Designing a minibinder for a histidine-containing phosphotransfer protein

The target is a histidine-containing phosphotransfer protein from Anisodus tanguticus, possibly a single domain of it.

Target sequence: MDKSALKQQQFDRIKSLEDEGLVDCYFRLSYSMKEDHGPSFFLDLVLNFLHDARTVMQHMATALESPVVNFDVLNGHCIKLKGGSSCIGACKIAKECYVFIRAIDNKSKDGCLQALRNIKREYHDLQSKLESVIQLEKEIVTAESSKS

Starting binder, 93 residues: GKEKEEAAEKLIDQLPKAIRDHAKILHGAGRKFGDNPDKKDELEDLRKIVVDSLVDYARDPKDRENAIKALAILVSVQGDAVANAIKDSLAAQ

Folding the sequences together gives this model.
């Protein structure tokens, strides 16, 4: 499959995820930034987001295991996940981060635990759906690197 | 112009990954759509998202210097649009 066909397939795949509501228009906008930031930009962005989000969720889980819950620490972690999710267009994760913040405002450990379960569910669903996007992007980056 | 935007890109690339990626998204969107009236609302919404996130990063002492650098770079190329978004973000605190 030539580069043009691969790029069209990726564009169609990204649009399909947006139509499903798994991502919003900022995911598609981020893909278009390859023109400005280079061929590896989108692949690196998606992989960095998935790695960082996993780390933040682990930190949130650890903070909730403490005998005395520190809601300021939880808030610091969650706002970074909310910001990262919103910027890349991971709208379902961002929505659950908002729920988590509401639980922080209510000082509700149980609310935070439930919201974290929902954040983890949305993360794993997105990660699963992005596996094909990531694989196709690797093929596109490889095809672009064969140009002289 | 283009020289200023390229210099900003190089400075952004030196930032830590999370802050860098936030700044790159808005920088790229500004370059690509800054003069397009059909994208004005989308660009304004994205600017709010990115600026709010960087302001939140600046609340953490570990991230403060780099978050402020990112915001300053974005002001240098996008001007009052970013500066006003920063003021709005701080006022909402």
């Amino acid at each position: 499959m030539d580069k043009s066909a691969l790029k069209q397939q990726q564009f169609d795949r990204i649009k399909s995820l947006e139509d499903e509501g798994l991502v919003d228009c900022y995911f598609r906008l981020s893909y278009s930034m390859k023109e400005d930031h280079g061929p590896s930009f989108f692949l690196d962005l998606v992989l960095n987001f998935l790695h960082d989000a996993r780390t933040v969720m682990q930190h949130m889980a650890t903070a909730l295991e403490s005998p005395v819950v520190n809601f300021d620490v939880l808030n610091g972690h969650c706002i970074k996940l909310k910001g990262g999710s919103s910027c890349i267009g991971a709208c379902k994760i961002a929505k659950e981060c908002y729920v988590f913040i509401r639980a922080i405002d209510n000082k509700s450990k149980d609310g935070c635990l439930q919201a974290l379960r929902n954040i983890k569910r949305e993360y794993h669903d997105l990660q699963s759906k992005l596996e094909s996007v990531i694989q196709l992007e690797k093929e596109i980056v490889t095809a672009e690197s064969s140009k002289s | 112009g283009k020289e200023k935007e390229e210099a900003a890109e190089k400075l952004i690339d030196q930032l830590p990954k999370a802050i860098r990626d936030h700044a790159k998204i808005l920088h790229g969107a500004g370059r690509k759509f800054g003069d397009n009236p059909d994208k004005k609302d989308e660009l304004e919404d994205l600017r709010k998202i990115v600026v709010d996130s960087l302001v939140d990063y600046a609340r953490d002492p570990k991230d403060r210097e780099n978050a402020i650098k990112a915001l300053a770079i974005l002001v240098s190329v996008q001007g009052d649009a970013v500066a006003n978004a920063i003021k709005d973000s701080l006022a909402a605190q």

The site is helical and mixes nonpolar target residues (Y26, L29, M33, F41, L45, I79, C87) with polar and charged ones (S32, E35, D36, H37, N48, D52, K80). All structures here are modelled, and all binding effects are predicted from those models rather than measured. Each design edits the reference, the best binder so far, and is compared with it.

1. Q: How does L11→E/K17→M compare with the start? A: It ranks higher and becomes the reference. In binder helix 2, M17 keeps lysine's contact with target N48 and adds target D52, so an uncharged, flexible chain may fit well here. Position 11, in helix 1, has no lasting target contact either way. Neither edit is tested alone.

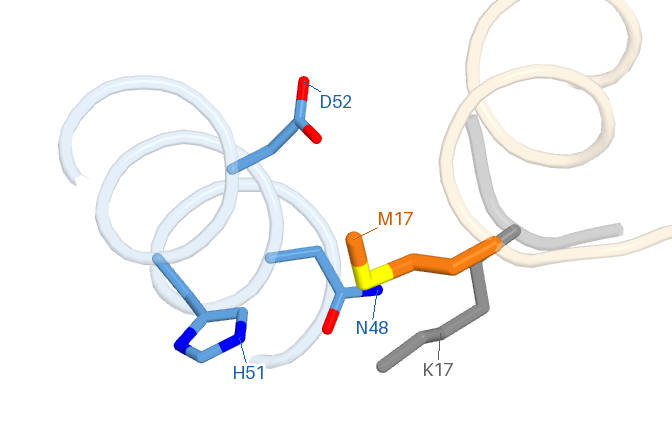
K17→M beside target N48, H51 and D52, with the old side chain gray, the new one orange and target residues blue. Each close-up shows one of several predicted models, with close polar atoms joined by dashes; a bond that most other predictions lack is treated as absent in the text.

2. Q: What does K32→R/F33→Y do in helix 2? A: The pair is predicted to be beneficial and is carried forward. Where lysine rests against target S32, arginine hydrogen-bonds to that residue's backbone and forms a salt bridge with target D36. Its broad guanidinium group plausibly serves both partners. The ring at binder position 33 stays against target L29.

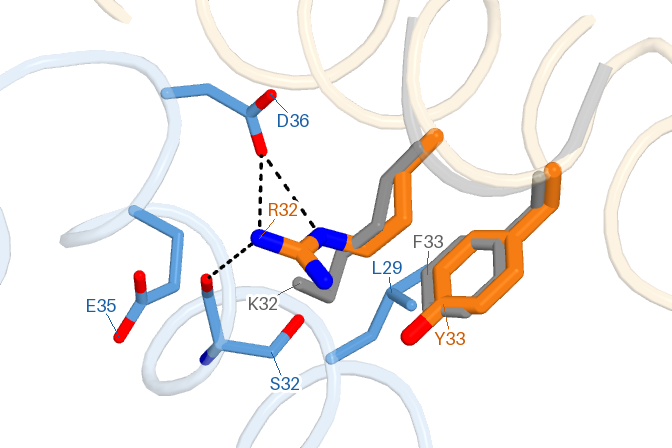
K32→R/F33→Y with target L29, S32, E35 and D36.

3. Q: How does E9→A/D63→S fare? A: It is much less likely to bind, by the model. Helix 1 loses the hydrogen bond from E9 to target H37, and helix 4 loses the salt bridge from D63 to target K80. The shorter replacements reach neither partner, and either loss could be responsible.

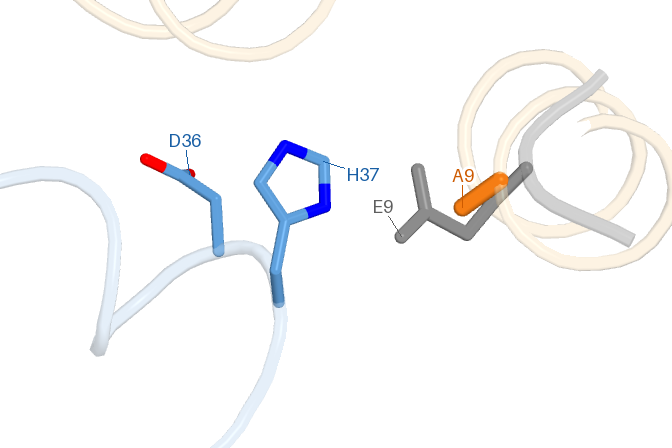
E9→A near target D36 and H37.

4. Q: What follows from R32→L/L46→V? A: The design ranks far lower. Leucine cannot reproduce arginine's polar bonds and only grazes target S32 and M33, although binder R31 takes up a salt bridge with target D36. In helix 3, V46 still meets target Y26, but binder E42 loses its backbone hydrogen bond there. Both edits may contribute.

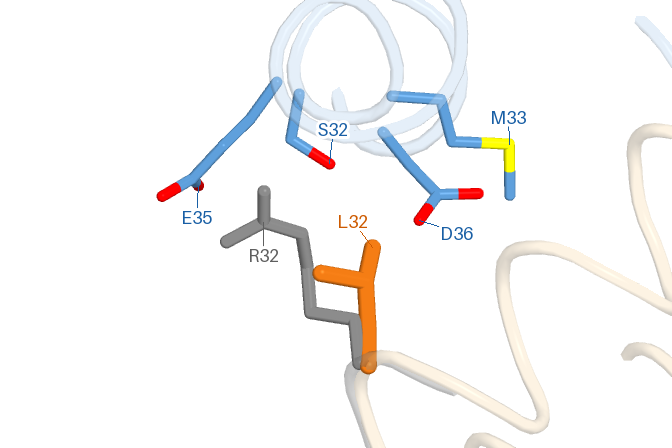
R32→L with target S32, M33, E35 and D36.

5. Q: And E9→Q/L46→A? A: Predicted binding is much worse. Q9 only brushes target H37, without the hydrogen bond, while A46 retains little of leucine's contact with target Y26. Binder R32 also loses its bridge to target D36. Both designs that shrink L46 suffer, hinting that its bulk matters, though each carries another edit.

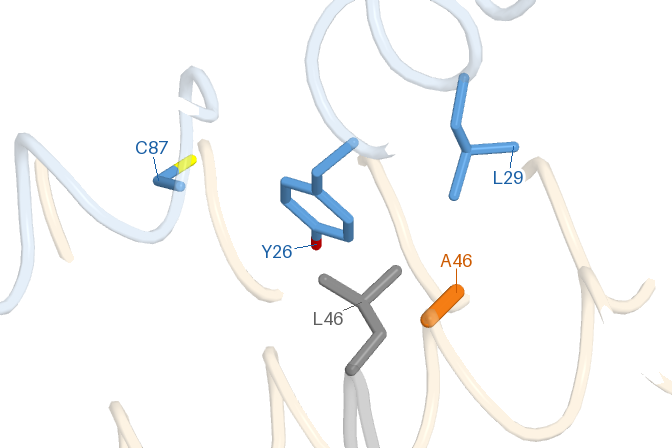
L46→A near target Y26, L29 and C87.

6. Q: What is the effect of S53→E/D56→N in helix 3? A: It is predicted to be strongly deleterious. The edited positions still touch target G83 and I79, respectively, but binder V50 leaves target C87 and binder D60 loses its salt bridge to target K80. The larger glutamate may nudge the helix out of place.

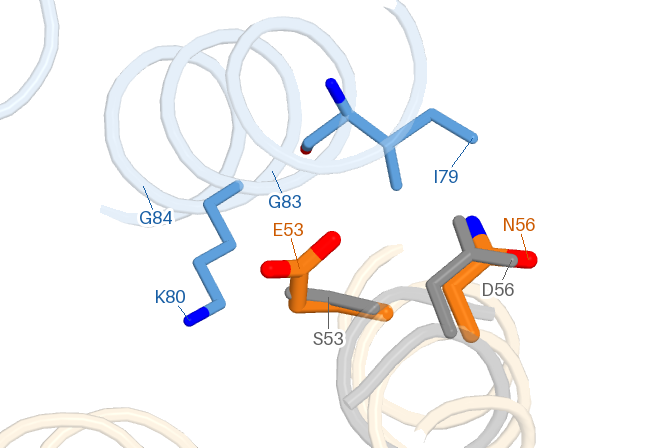
S53→E/D56→N with target I79, K80, G83 and G84.

7. Q: Where does I25→E/R32→K rank? A: Far below the reference, and the model finds no reliable binding arrangement, so new contacts cannot be described. In helix 2, I25 normally lies against target L45 and C87. Burying a carboxylate in these nonpolar surroundings is probably costly, and arginine is lost as well.

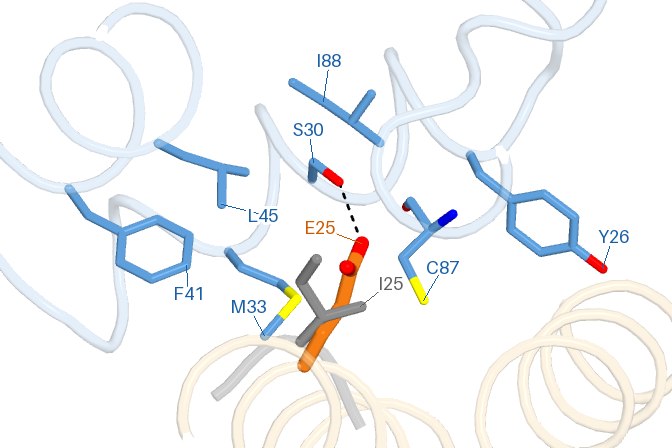
I25→E with target Y26, M33, F41, L45 and C87.

8. Q: What happens with Y57→F in helix 3? A: It is inferior by the score. Phenylalanine lies against target K80 just as tyrosine does, and binder Y33 even gains a hydrogen bond to target S32. The missing hydroxyl seems to matter, but the contacts do not show why.

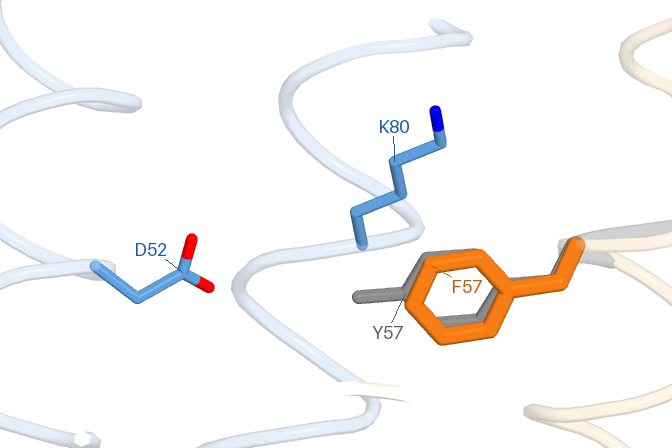
Y57→F near target D52 and K80.

9. Q: How does G28→S in helix 2 perform? A: It is predicted to bind much worse. Glycine skims target M33, D36 and H37, whereas serine presses on M33 and hydrogen-bonds to H37. However, binder K24 loses its backbone hydrogen bond with target H37, and binder D21 its bond to target N48. Even a small side chain may crowd this close approach.

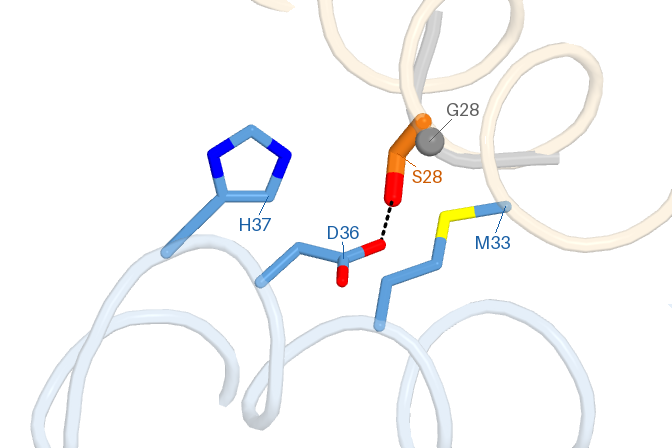
G28→S beside target M33, D36 and H37.

10. Q: What comes of I25→L/Y33→F? A: The pair is far inferior by the score. Binder L25 adds target S30 and F41 to isoleucine's partners, and binder F33 stays on target L29, while binder V50 parts from target C87. These contacts do not explain so large a drop, but they show that touching more residues need not help.

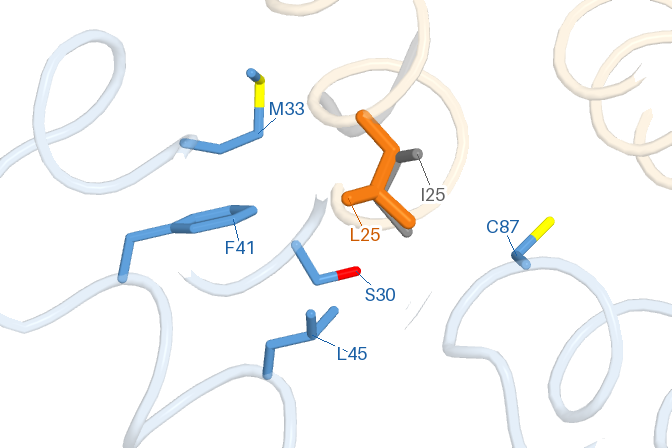
I25→L with target S30, M33, F41, L45 and C87.

11. Q: What about H22→A/K24→F in helix 2? A: The model makes it much less likely to bind. Alanine nearly abandons histidine's contact with target C87. Phenylalanine keeps lysine's contact with target F41 but loses target H37, including the backbone hydrogen bond. Either change could loosen the helix.

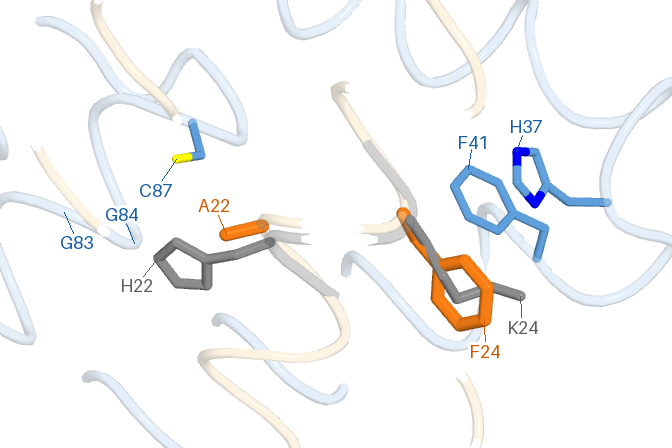
H22→A/K24→F with target H37, F41, G83, G84 and C87.

12. Q: How does D21→W/I25→W turn out? A: It ranks far lower, and its placement on the target is too uncertain to interpret. In the reference, both helix 2 positions touch target L45, and D21 hydrogen-bonds to target N48. Two large indole rings a turn apart probably overfill this space.

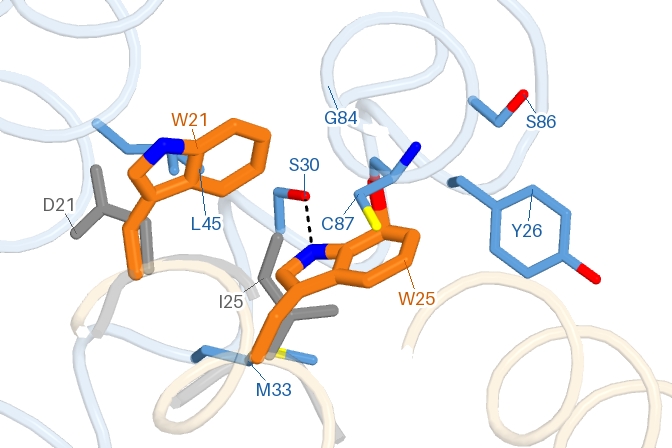
D21→W/I25→W with target Y26, M33, L45 and C87.

13. Q: What is predicted for I25→A/D56→E? A: A neutral result, so the reference stays. Alanine keeps target C87 but loses L45, while the longer glutamate reaches target G76 and K80 as well as I79. Hydrogen bonds to target H37 and N48 disappear, and binder H22 gains one to the backbone of target G84. Gains may offset losses.

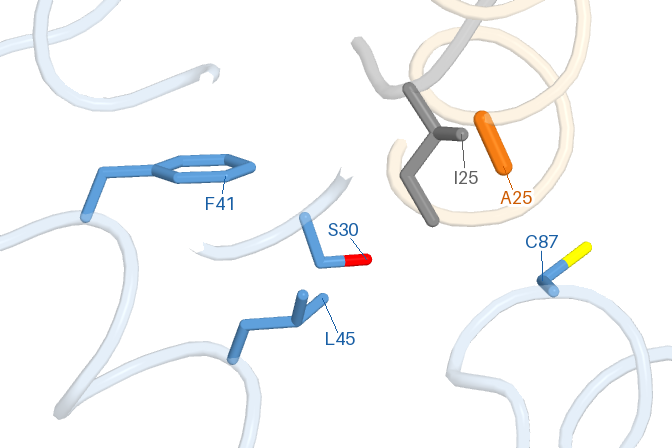
I25→A near target S30, F41, L45 and C87.

14. Q: What does R32→K do alone? A: It is predicted to bind worse. Lysine keeps the hydrogen bond to the backbone of target S32, but bridges to target E35 instead of D36. Positive charge alone thus seems not to replace arginine. The drop is milder than in design 7, which also implicates I25→E there.

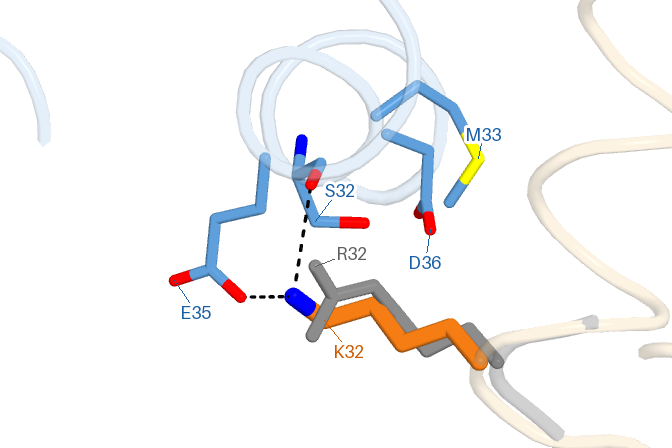
R32→K with target S32, M33, E35 and D36.

15. Q: How does H22→R fare? A: It ranks far higher and becomes the reference. Histidine sits against target C87, whereas the longer arginine hydrogen-bonds to the backbone of target K80. Binder R32 also gains contact with target M33 and a salt bridge to target E35. The new bond may anchor helix 2 more firmly.

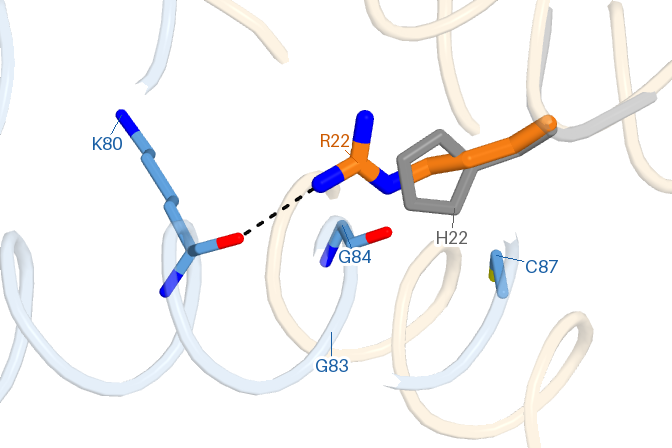
H22→R with target K80, G83, G84 and C87.

16. Q: What results from A29→Q/Y57→W? A: The pair is predicted to be highly deleterious. In helix 2, glutamine presses on target M33, which alanine only grazes, while binder R32 and Y33 lose target M33 and L29, respectively. Glutamine may displace these neighbours, though the bulkier W57, still on target K80, could also be at fault.

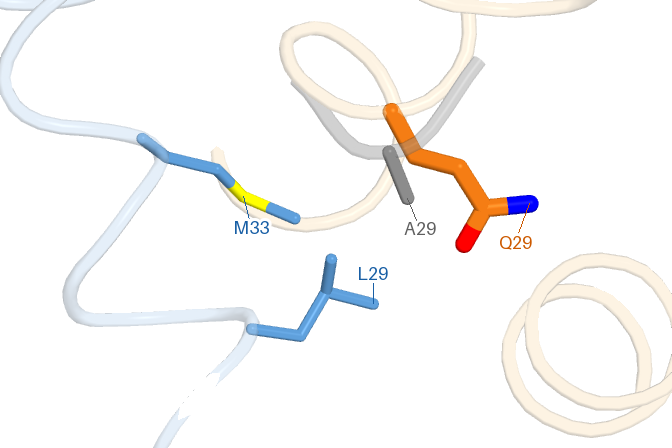
A29→Q beside target L29 and M33.

17. Q: Where does M17→Y/Y57→T land? A: Well behind the reference, with much worse predicted binding. Binder Y17 keeps target N48 and adds a hydrogen bond to target D52, but T57 no longer holds target K80. Losing that ring may outweigh the new bond, although neither edit is isolated.

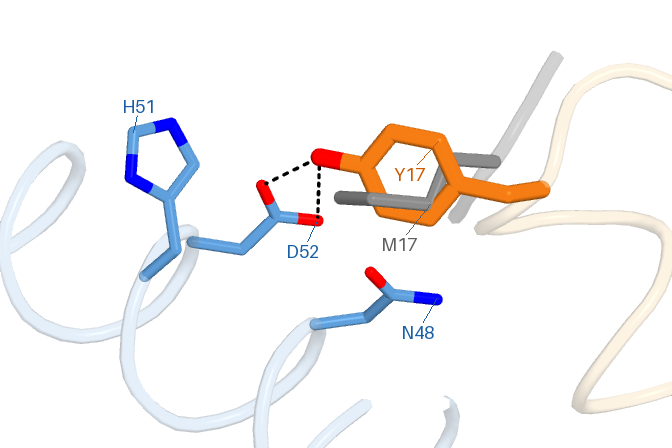
M17→Y near target N48, H51 and D52.

18. Q: What does A29→V/R31→H change? A: It ranks about the same and is not kept. Binder V29 only skims target M33. Nearby, H31 hydrogen-bonds to target D36, which R31 hardly reaches. Meanwhile binder E9 loses its bond to target H37, and binder R32 loses some contact with target S32 and D36, so the changes may cancel.

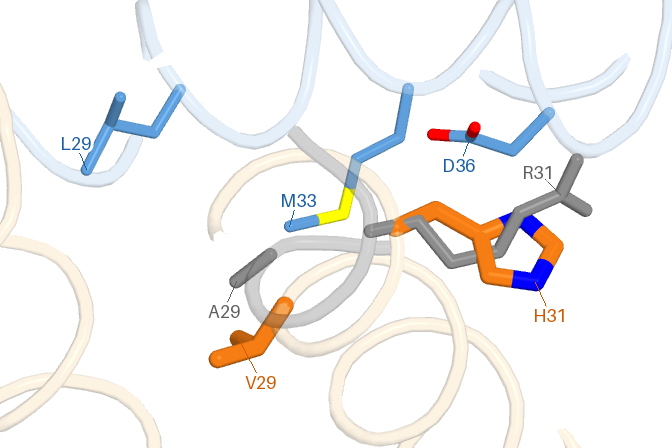
A29→V/R31→H with target L29, M33 and D36.

The best overall is design 15, which carries L11→E/K17→M/H22→R/K32→R/F33→Y. It ranks far above the start, and its interface is predicted with confidence.

Final binder: GKEKEEAAEKEIDQLPMAIRDRAKILHGAGRRYGDNPDKKDELEDLRKIVVDSLVDYARDPKDRENAIKALAILVSVQGDAVANAIKDSLAAQ

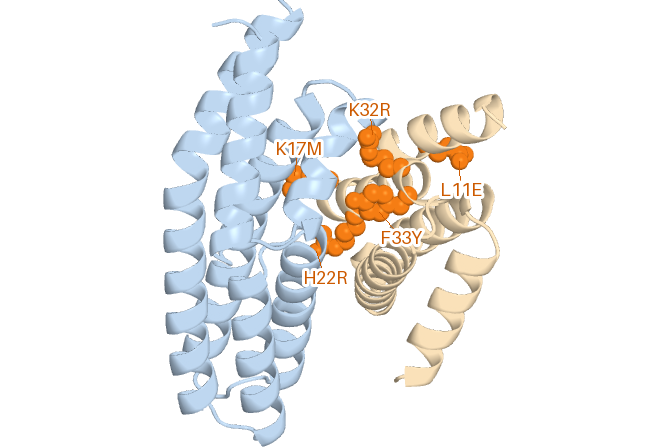
The whole final complex, with the target pale blue, the binder pale orange and side chains that differ from the start as orange spheres.

For this target, the predictions favor a nonpolar centre flanked by polar anchors, carried mainly by binder helices 2 and 3. Single edits give the clearest guidance: arginine at 22 to reach the backbone of target K80, arginine at 32 for target S32, E35 and D36, glycine at 28 where the chains pass closely, and tyrosine at 57 against target K80.

Paired edits suggest the rest. The predictions favor a compact nonpolar residue at 25 facing target L45 and C87, leucine at 46 against target Y26, and probably methionine at 17 beside target N48. They also support keeping D60 and D63 paired with target K80, K24 beside target H37 and F41, and small residues at 29 and 53. Binder E9's bond to target H37 looks less essential, since designs that lose it can rank level with the reference. Avoid charge or great bulk at 25, a shortened side chain at 46, and new contacts that displace existing ones.